# Side-chain preferences of a nanobody against Enhancer of rudimentary homolog

The nanobody covered a surface of Enhancer of rudimentary homolog, from flowering plants (Mesangiospermae), where an exposed strand ran beside helices bearing both charged and hydrophobic side chains.

Target sequence: MAGRHTIILMQPSQNRASRTFMDYNSINHALDGICGLYERKIRDINPMVPNITYDISDLYNFIDGLADISALVFDHSIQAFLPYDRQWIKQKLFQHLKKLSQR

Starting nanobody: QVQLVESGGGLVQPGGSLRLSCAASGFTLSDYYMTWVRQAPGKGPEWIADISPLLIIFRDDSTKGRFTISRDNAKNTLYLQMTSLKPEDTALYYCTAGKSRFGGSDDDPEYRGPGTQVTVSS

In silico complex, binder last:
């Protein structure tokens, strides 16, 4: 069972009205959701390119271009959401995207 | 019934090339995250590349562009083109299909093939 409910808080532009949130059943679903946002963006910009290739640095550039991003992750041991910042999200994306390459 | 079947492995000399195939039946390959993974004896699995339903490829820089993932939707087949092969590339290569990139840490890959052996030796 054991997913950790995860809320991504995001401000895509300097306009505070752009603030939004997305919630997920787990950290890994949230990370997949972030990748999906980037992938939709690059597909929309390049609608007729059949195969678009990106790497982790492209994803980092996307995340660094957001005015703000953070995560709230539910911790079952204290029954509360703990906050995590942009750098934590980037590190988790790296780990998630490379998980089968870990020793 | 759903199956993934890899082919194209074999014995090759260092510097050689191989093209691996992963044929899907029972589902539409382009609806899934498709992944190539390899596993050498005594080592854990190593992710190589994936391709998303949105035709977007994420690739590990460690192969330095020697390996290229692609797919042919008309043949419902995934490919891995390998060039400049090295003895370190010796492994069982298999494909996976899943609902999320890498099959998700919360979910196992939904489908996995039995693999095809690649052996690089002089």
């Amino acid at each position: 069972m054991a997913g950790r409910h995860t809320i991504i808080l995001m401000q895509p532009s300097q306009n505070r009205a752009s603030r939004t949130f997305m919630d997920y059943n787990s950290i890994n679903h949230a990370l997949d959701g972030i990748c999906g946002l980037y992938e939709r963006k690059i597909r929309d910009i390049n609608p007729m390119v059949p195969n678009i290739t990106y790497d982790i640095s492209d994803l980092y550039n996307f995340i660094d271009g957001l005015a703000d991003i953070s995560a709230l992750v539910f911790d079952h041991s204290i029954q509360a959401f703990l906050p995590y910042d942009r750098q934590w999200i980037k590190q988790k994306l790296f780990q998630h995207l490379k998980k089968l390459s870990q020793r | 019934q759903v199956q993934l079947v890899e082919s194209g492995g074999g014995l090759v000399q260092p510097g050689g090339s191989l093209r691996l195939s992963c044929a899907a039946s029972g589902f539409t390959l382009s609806d899934y995250y498709m992944t190539w993974v390899r596993q050498a004896p005594g080592k854990g699995p190593e992710w190589i590349a994936d391709i998303s339903p949105l035709l977007i490829i994420f690739r590990d820089d460690s192969t330095k562009g020697r390996f290229t993932i692609s797919r042919d939707n008309a043949k419902n087949t995934l490919y891995l083109q390998m060039t400049s092969l090295k003895p370190e590339d010796t492994a069982l290569y298999y494909c996976t299909a899943g609902k999320s990139r890498f099959g998700g840490s919360d979910d196992d890959p939904e489908y996995r093939g039995p693999g095809t052996q690649v052996t690089v030796s002089s």

Residues were numbered sequentially along each chain, not by an antibody convention. At the start, the binder's CDR2 paired with the target strand at I52 and Y54, while CDR3 reached the helices around target D32, E39 and L97. All structures and effects on binding were computed, and none was tested experimentally.

## CDR2 and the target strand

The first mutant changed I to N at position 51, a CDR2 residue that only grazed target N51. Following this swap, the nanobody was predicted to bind more weakly than the starting design. It could not be placed reliably on the target; the isoleucine may have mattered more as a support for the loop than as a contact.

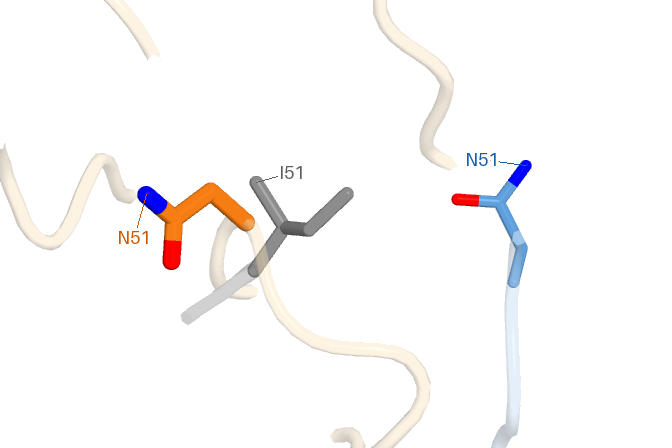
I to N at position 51, overlaid on the earlier pose, with the old side chain gray, the new one orange and target N51 blue. Each close-up shows one of several predicted models, with close polar atoms joined by dashes; the discussion ignores those that don't recur across predictions.

The swap of I to N at position 57 altered a residue that lay against target N51 and T53 and shared backbone hydrogen bonds with I52 and Y54. With it in place, the starting design was roughly matched in predicted binding, and was retained. In a shifted pose, asparagine kept the backbone pairing and hydrogen-bonded to T53, perhaps offsetting the lost contact with N51.

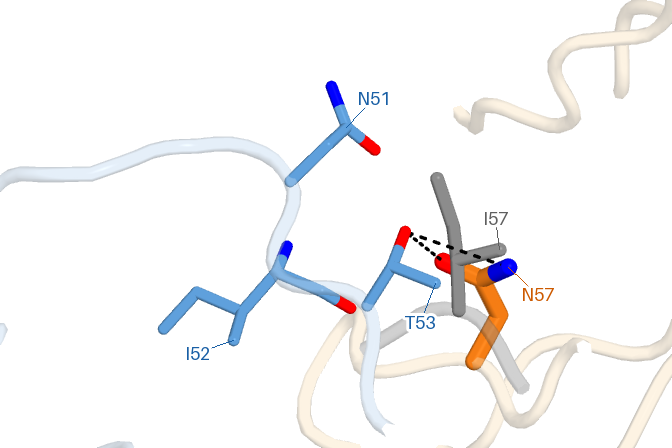
I to N at position 57, beside target N51, I52 and T53.

Changing I to S at position 57 replaced the same strand-pairing isoleucine. This left the nanobody a stronger predicted binder, and it became the best design so far. Serine preserved the pairing and hydrogen-bonded to target T53. Elsewhere, binder S52 bonded to target E39, binder L54 met target R40, and target D32 exchanged a hydrogen bond with binder S100 for a salt bridge with binder R101. Since asparagine had also bonded to T53, that bond alone could not explain the gain.

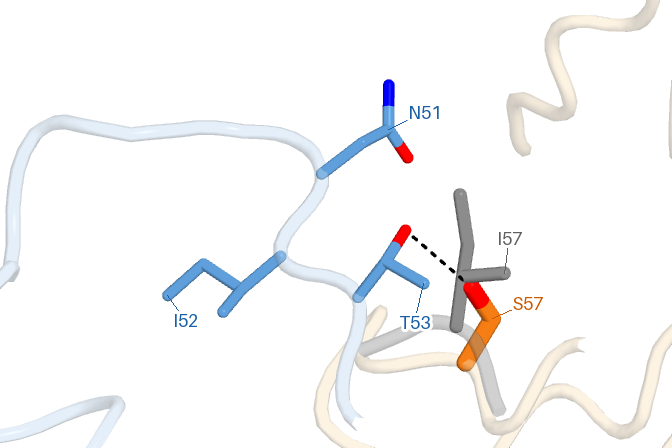
I to S at position 57, beside target N51, I52 and T53.

The next mutant carried S to R at position 57, where serine had bonded to target I52, T53 and Y54. Modelled binding was weaker after this swap, so serine stayed. Arginine kept those bonds and rested against N51 and T53, but the salt bridge from binder R101 to target D32 disappeared, a loss that may have outweighed the added packing.

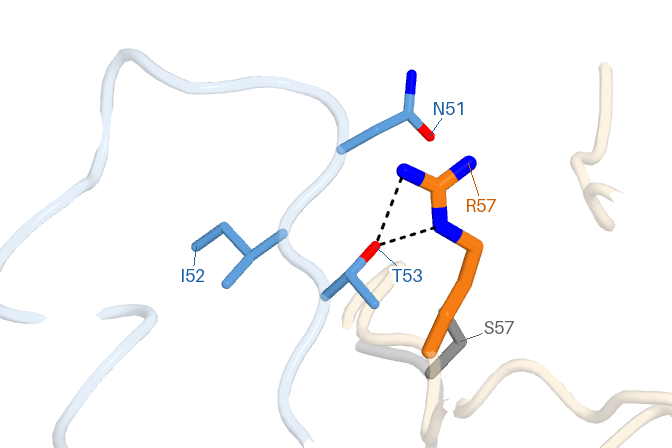
S to R at position 57, beside target N51, I52 and T53.

## The loops facing the helices

In CDR3, R to F at position 101 replaced a residue that formed salt bridges with target D32 and E39 and leaned on L97. The best design so far remained by far the better predicted binder. No dependable arrangement of the mutant complex emerged, plausibly because this acidic patch needed a positive partner.

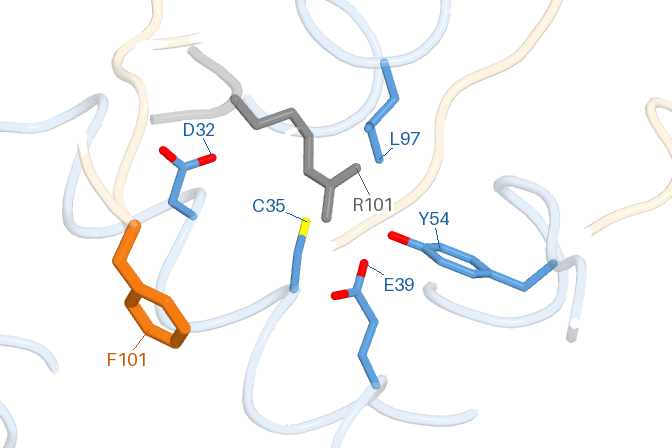
R to F at position 101, overlaid on the earlier pose near target D32, E39 and L97.

The swap of L to W at position 54 enlarged a CDR2 residue that touched target E39 and R40 and made a backbone hydrogen bond to R43. It left the nanobody a weaker binder in the prediction. Tryptophan kept the R40 and R43 contacts but met G36 instead of E39, while binder D60 gained a salt bridge to target K98. The bulky ring may have been poorly suited to this charged stretch of helix.

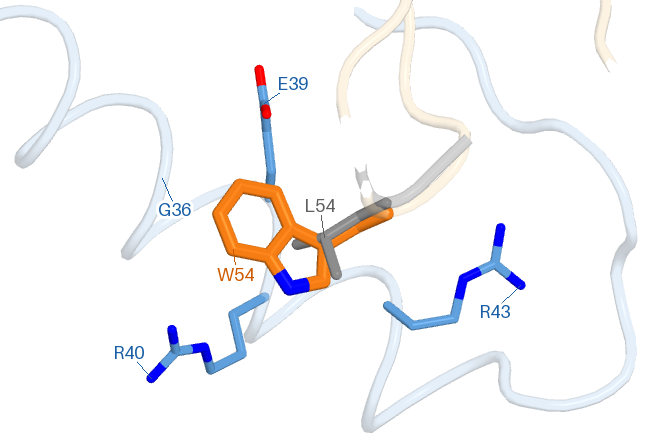
L to W at position 54, with target G36, E39, R40 and R43.

In CDR1, Y to D at position 33 replaced a tyrosine in marginal contact with target D32. Following the swap, computed binding was far weaker. The mutant had no reliable bound position. Repulsion from D32 was one possible cause, and loss of the ring's support for neighbouring loops another.

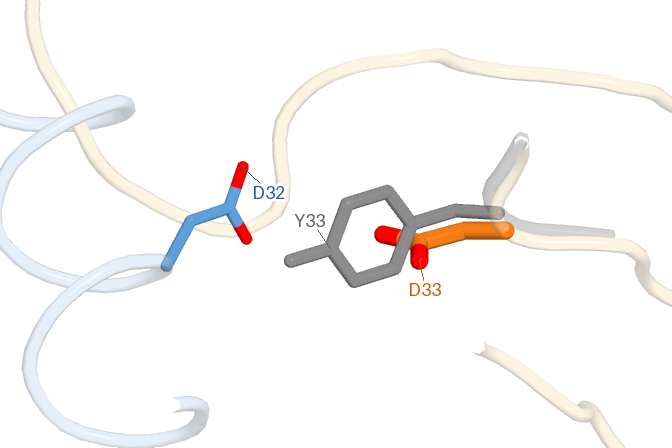
Y to D at position 33, overlaid on the earlier pose near target D32.

Changing S to W at position 105 affected a CDR3 residue with no lasting target contact. Against this mutant, the best design so far was still expected to bind better. Tryptophan reached target N28, H96, K99, L100 and R103, hydrogen-bonding to H96. However, binder R101 lost its bonds to target D32, and binder S57 its bond to target T53, suggesting that the new surface came at the cost of more useful polar contacts.

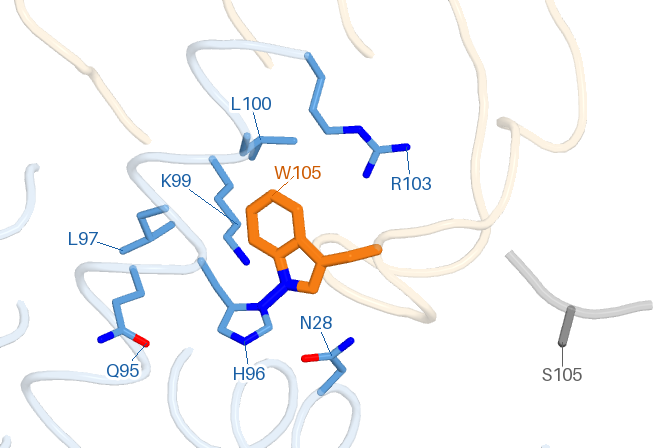
S to W at position 105, with the earlier binder overlaid on the new pose near target N28, H96, K99, L100 and R103.

The swap of Y to M at position 33 again replaced the tyrosine that brushed target D32. It made the nanobody a far weaker predicted binder, with no trustworthy placement on the target. Because methionine is uncharged, repulsion could not account for both mutants here, and a structural role for the tyrosine seemed likelier.

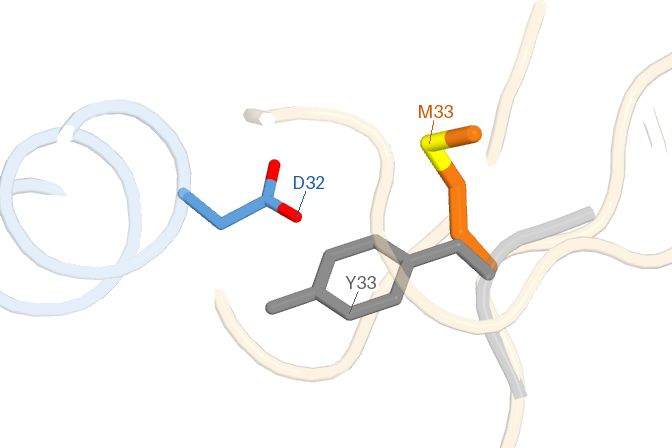
Y to M at position 33, overlaid on the earlier pose near target D32.

## Between strand and helices

The next mutant changed F to L at position 58, where the CDR2 ring lay against target Y54, D55, I56, L97 and K98. Following this swap, the nanobody was predicted to bind more strongly and became the best design so far. Leucine kept all those neighbours except K98. The pose shifted, bringing binder W47 against target I56 and L97 and binder L55 against target N51, while binder S52 released target E39 and binder L54 left target E39 and R40. A smaller hydrophobic side chain may have let the framework settle closer.

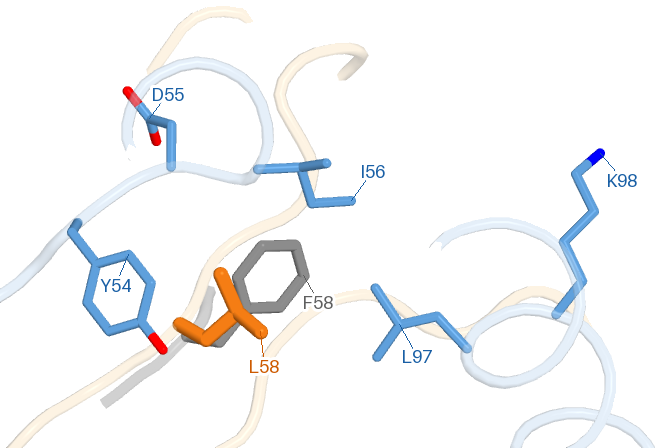
F to L at position 58, among target Y54, D55, I56, L97 and K98.

The swap of L to H at position 58 then replaced the leucine lodged among target Y54, D55, I56 and L97. The best design so far remained much the stronger modelled binder. The pose moved again, and neither the histidine nor binder W47 touched target I56. A polar ring probably suited this largely hydrophobic site less than either leucine or phenylalanine.

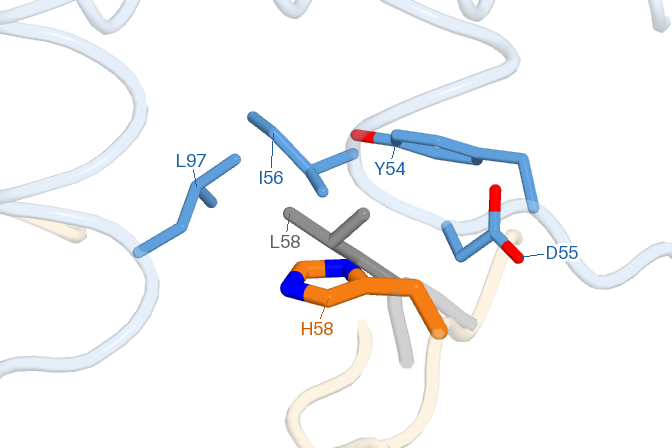
L to H at position 58, among target Y54, D55, I56 and L97.

Changing I to H at position 56 of the binder altered a side chain resting on target E39, R43 and Y54. This left a far weaker predicted binder. Histidine hydrogen-bonded to E39 and R43 and touched I52, but lost Y54. Its new bonds may not have repaid the cost of burying a polar group in place of isoleucine.

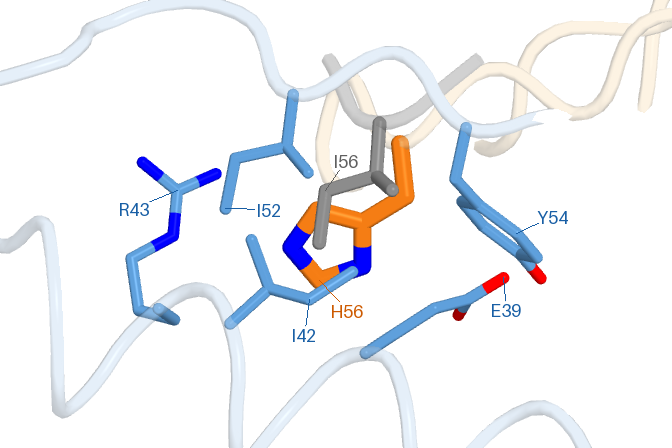
I to H at position 56, with target E39, I42, R43, I52 and Y54.

In CDR3, F to L at position 102 removed a ring nestled among target N28, L31, D32, C35, L93, H96 and L97, at a residue with backbone hydrogen bonds to N28 and D32. After the swap, computed binding was far weaker. Leucine touched only target L100, and a new salt bridge from binder D108 to target R103 did not compensate. The broad aromatic ring appeared necessary to seat the loop between the helices.

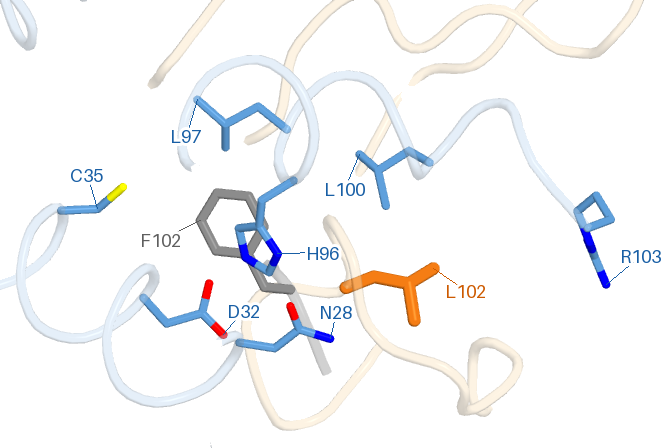
F to L at position 102, with target N28, D32, C35, H96, L97 and L100.

The swap of R to M at position 101 replaced an arginine that now formed a salt bridge with target E39 and a backbone hydrogen bond to target R103. The best design so far was expected to bind far better than this mutant, whose position on the target was uncertain. Methionine is long and flexible but, like phenylalanine, neutral, which again pointed to the importance of the charge.

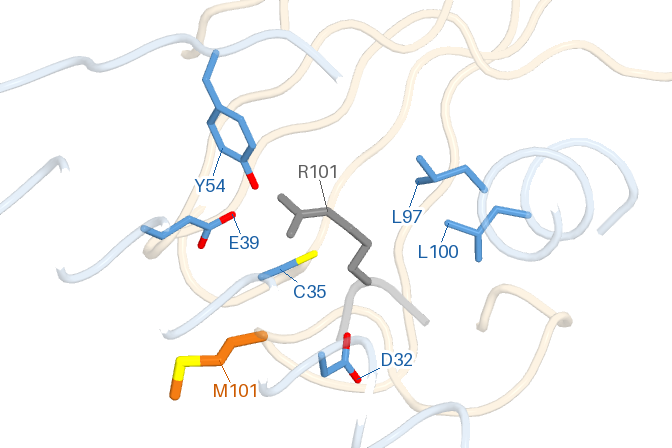
R to M at position 101, overlaid on the earlier pose near target D32, E39 and L97.

## Along the CDR2 edge

The next mutant carried S to M at position 57, where serine paired with the backbone of target I52 and Y54 and touched T53. It was about as good a binder in the prediction, and serine was kept. In a shifted pose, methionine lay among target Y54, D55, I56 and L97, the former neighbours of binder L58. Hydrophobic packing may have compensated for the residue's lost pairing, so size alone did not explain the preferences here.

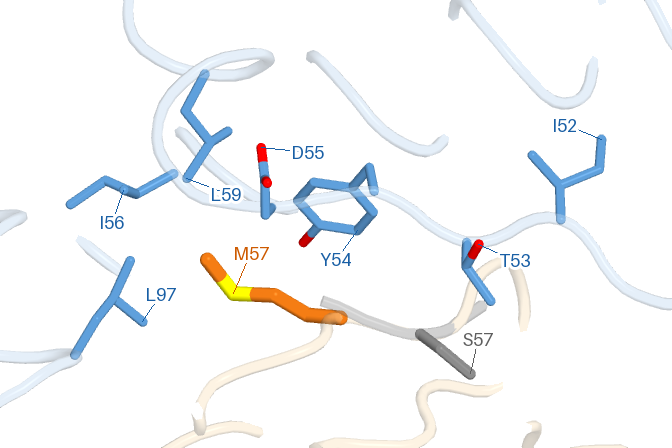
S to M at position 57, with target I52, T53, Y54, D55, I56 and L97.

Changing I to W at position 56 replaced the binder isoleucine against target E39, R43 and Y54. Following this swap, predicted binding was far weaker, and no convincing complex emerged. Together with the histidine mutant, this suggested a space that fitted a compact aliphatic side chain better than a ring.

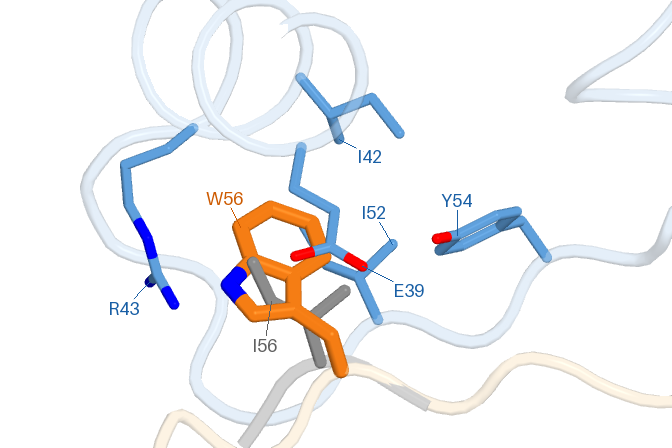
I to W at position 56, overlaid on the earlier pose near target E39, R43 and Y54.

The swap of R to Y at position 59 altered a residue that touched target T53, paired with the backbone of target Y54 and I56, and formed a salt bridge with D55. The best design so far stayed ahead in modelled binding. Tyrosine kept only the T53 contact, and binder W47 and L58 both lost target I56. The arginine's salt bridge may have helped hold this end of the strand pairing in place.

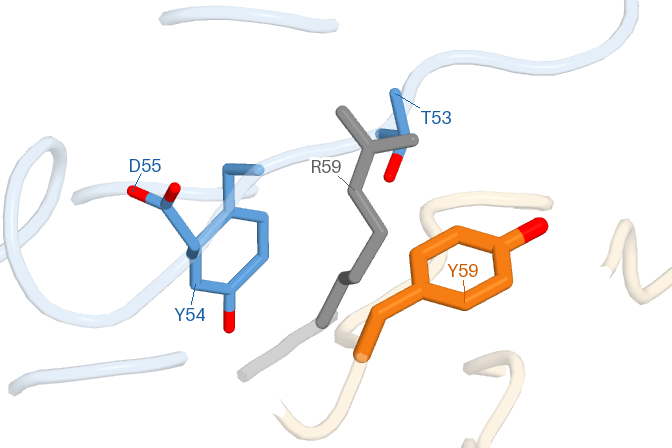
R to Y at position 59, beside target T53, Y54 and D55.

Changing L to E at position 54 affected a residue whose only remaining contact was a backbone hydrogen bond to target R43. The swap left the nanobody a stronger predicted binder and was kept. Glutamate made the same bond and no other, so the contacts did not explain the gain. It may have tolerated solvent better than leucine or tryptophan, or benefited from longer-range attraction to target R40 and R43.

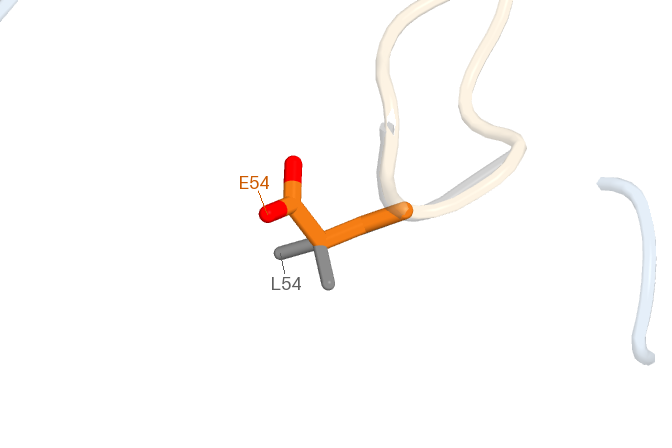
L to E at position 54 of the binder, with no target residue close enough to be drawn.

## The interface as a whole

The best design overall combined I to S at position 57, F to L at position 58 and L to E at position 54. It was predicted to bind far better than the starting nanobody, through a confidently modelled interface.

Final nanobody: QVQLVESGGGLVQPGGSLRLSCAASGFTLSDYYMTWVRQAPGKGPEWIADISPELISLRDDSTKGRFTISRDNAKNTLYLQMTSLKPEDTALYYCTAGKSRFGGSDDDPEYRGPGTQVTVSS

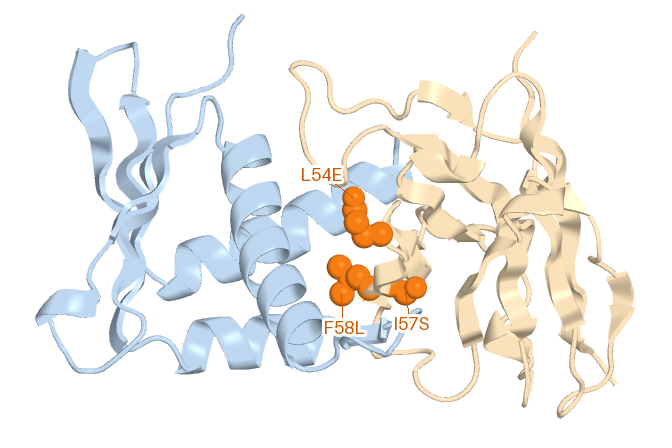
The final complex, with the target pale blue, the binder pale orange and the side chains that differ from the start as orange spheres.

The predictions favored a binder whose CDR2 backbone, at positions 55, 57 and 59, paired along the target from I52 to I56. Around that pairing they preferred glutamate at binder position 54, compact aliphatic side chains at 56 and 58, serine at 57 (with methionine comparable), and arginine at 59 opposite target D55. On the helices, they favored a positive charge at binder position 101 facing target E39 and phenylalanine at 102, with binder Y33 retained as a probable support. Framework W47 covered target I56 and L97, although it was never varied.

The predictions disfavored neutral replacements for binder R59 or R101, rings at 54 or 56, histidine at 58, asparagine at 51, arginine at 57, and loss of the aromatic residues at 33 or 102. They also weighed against adding bulk, such as tryptophan at 105, that won new contacts while displacing existing ones.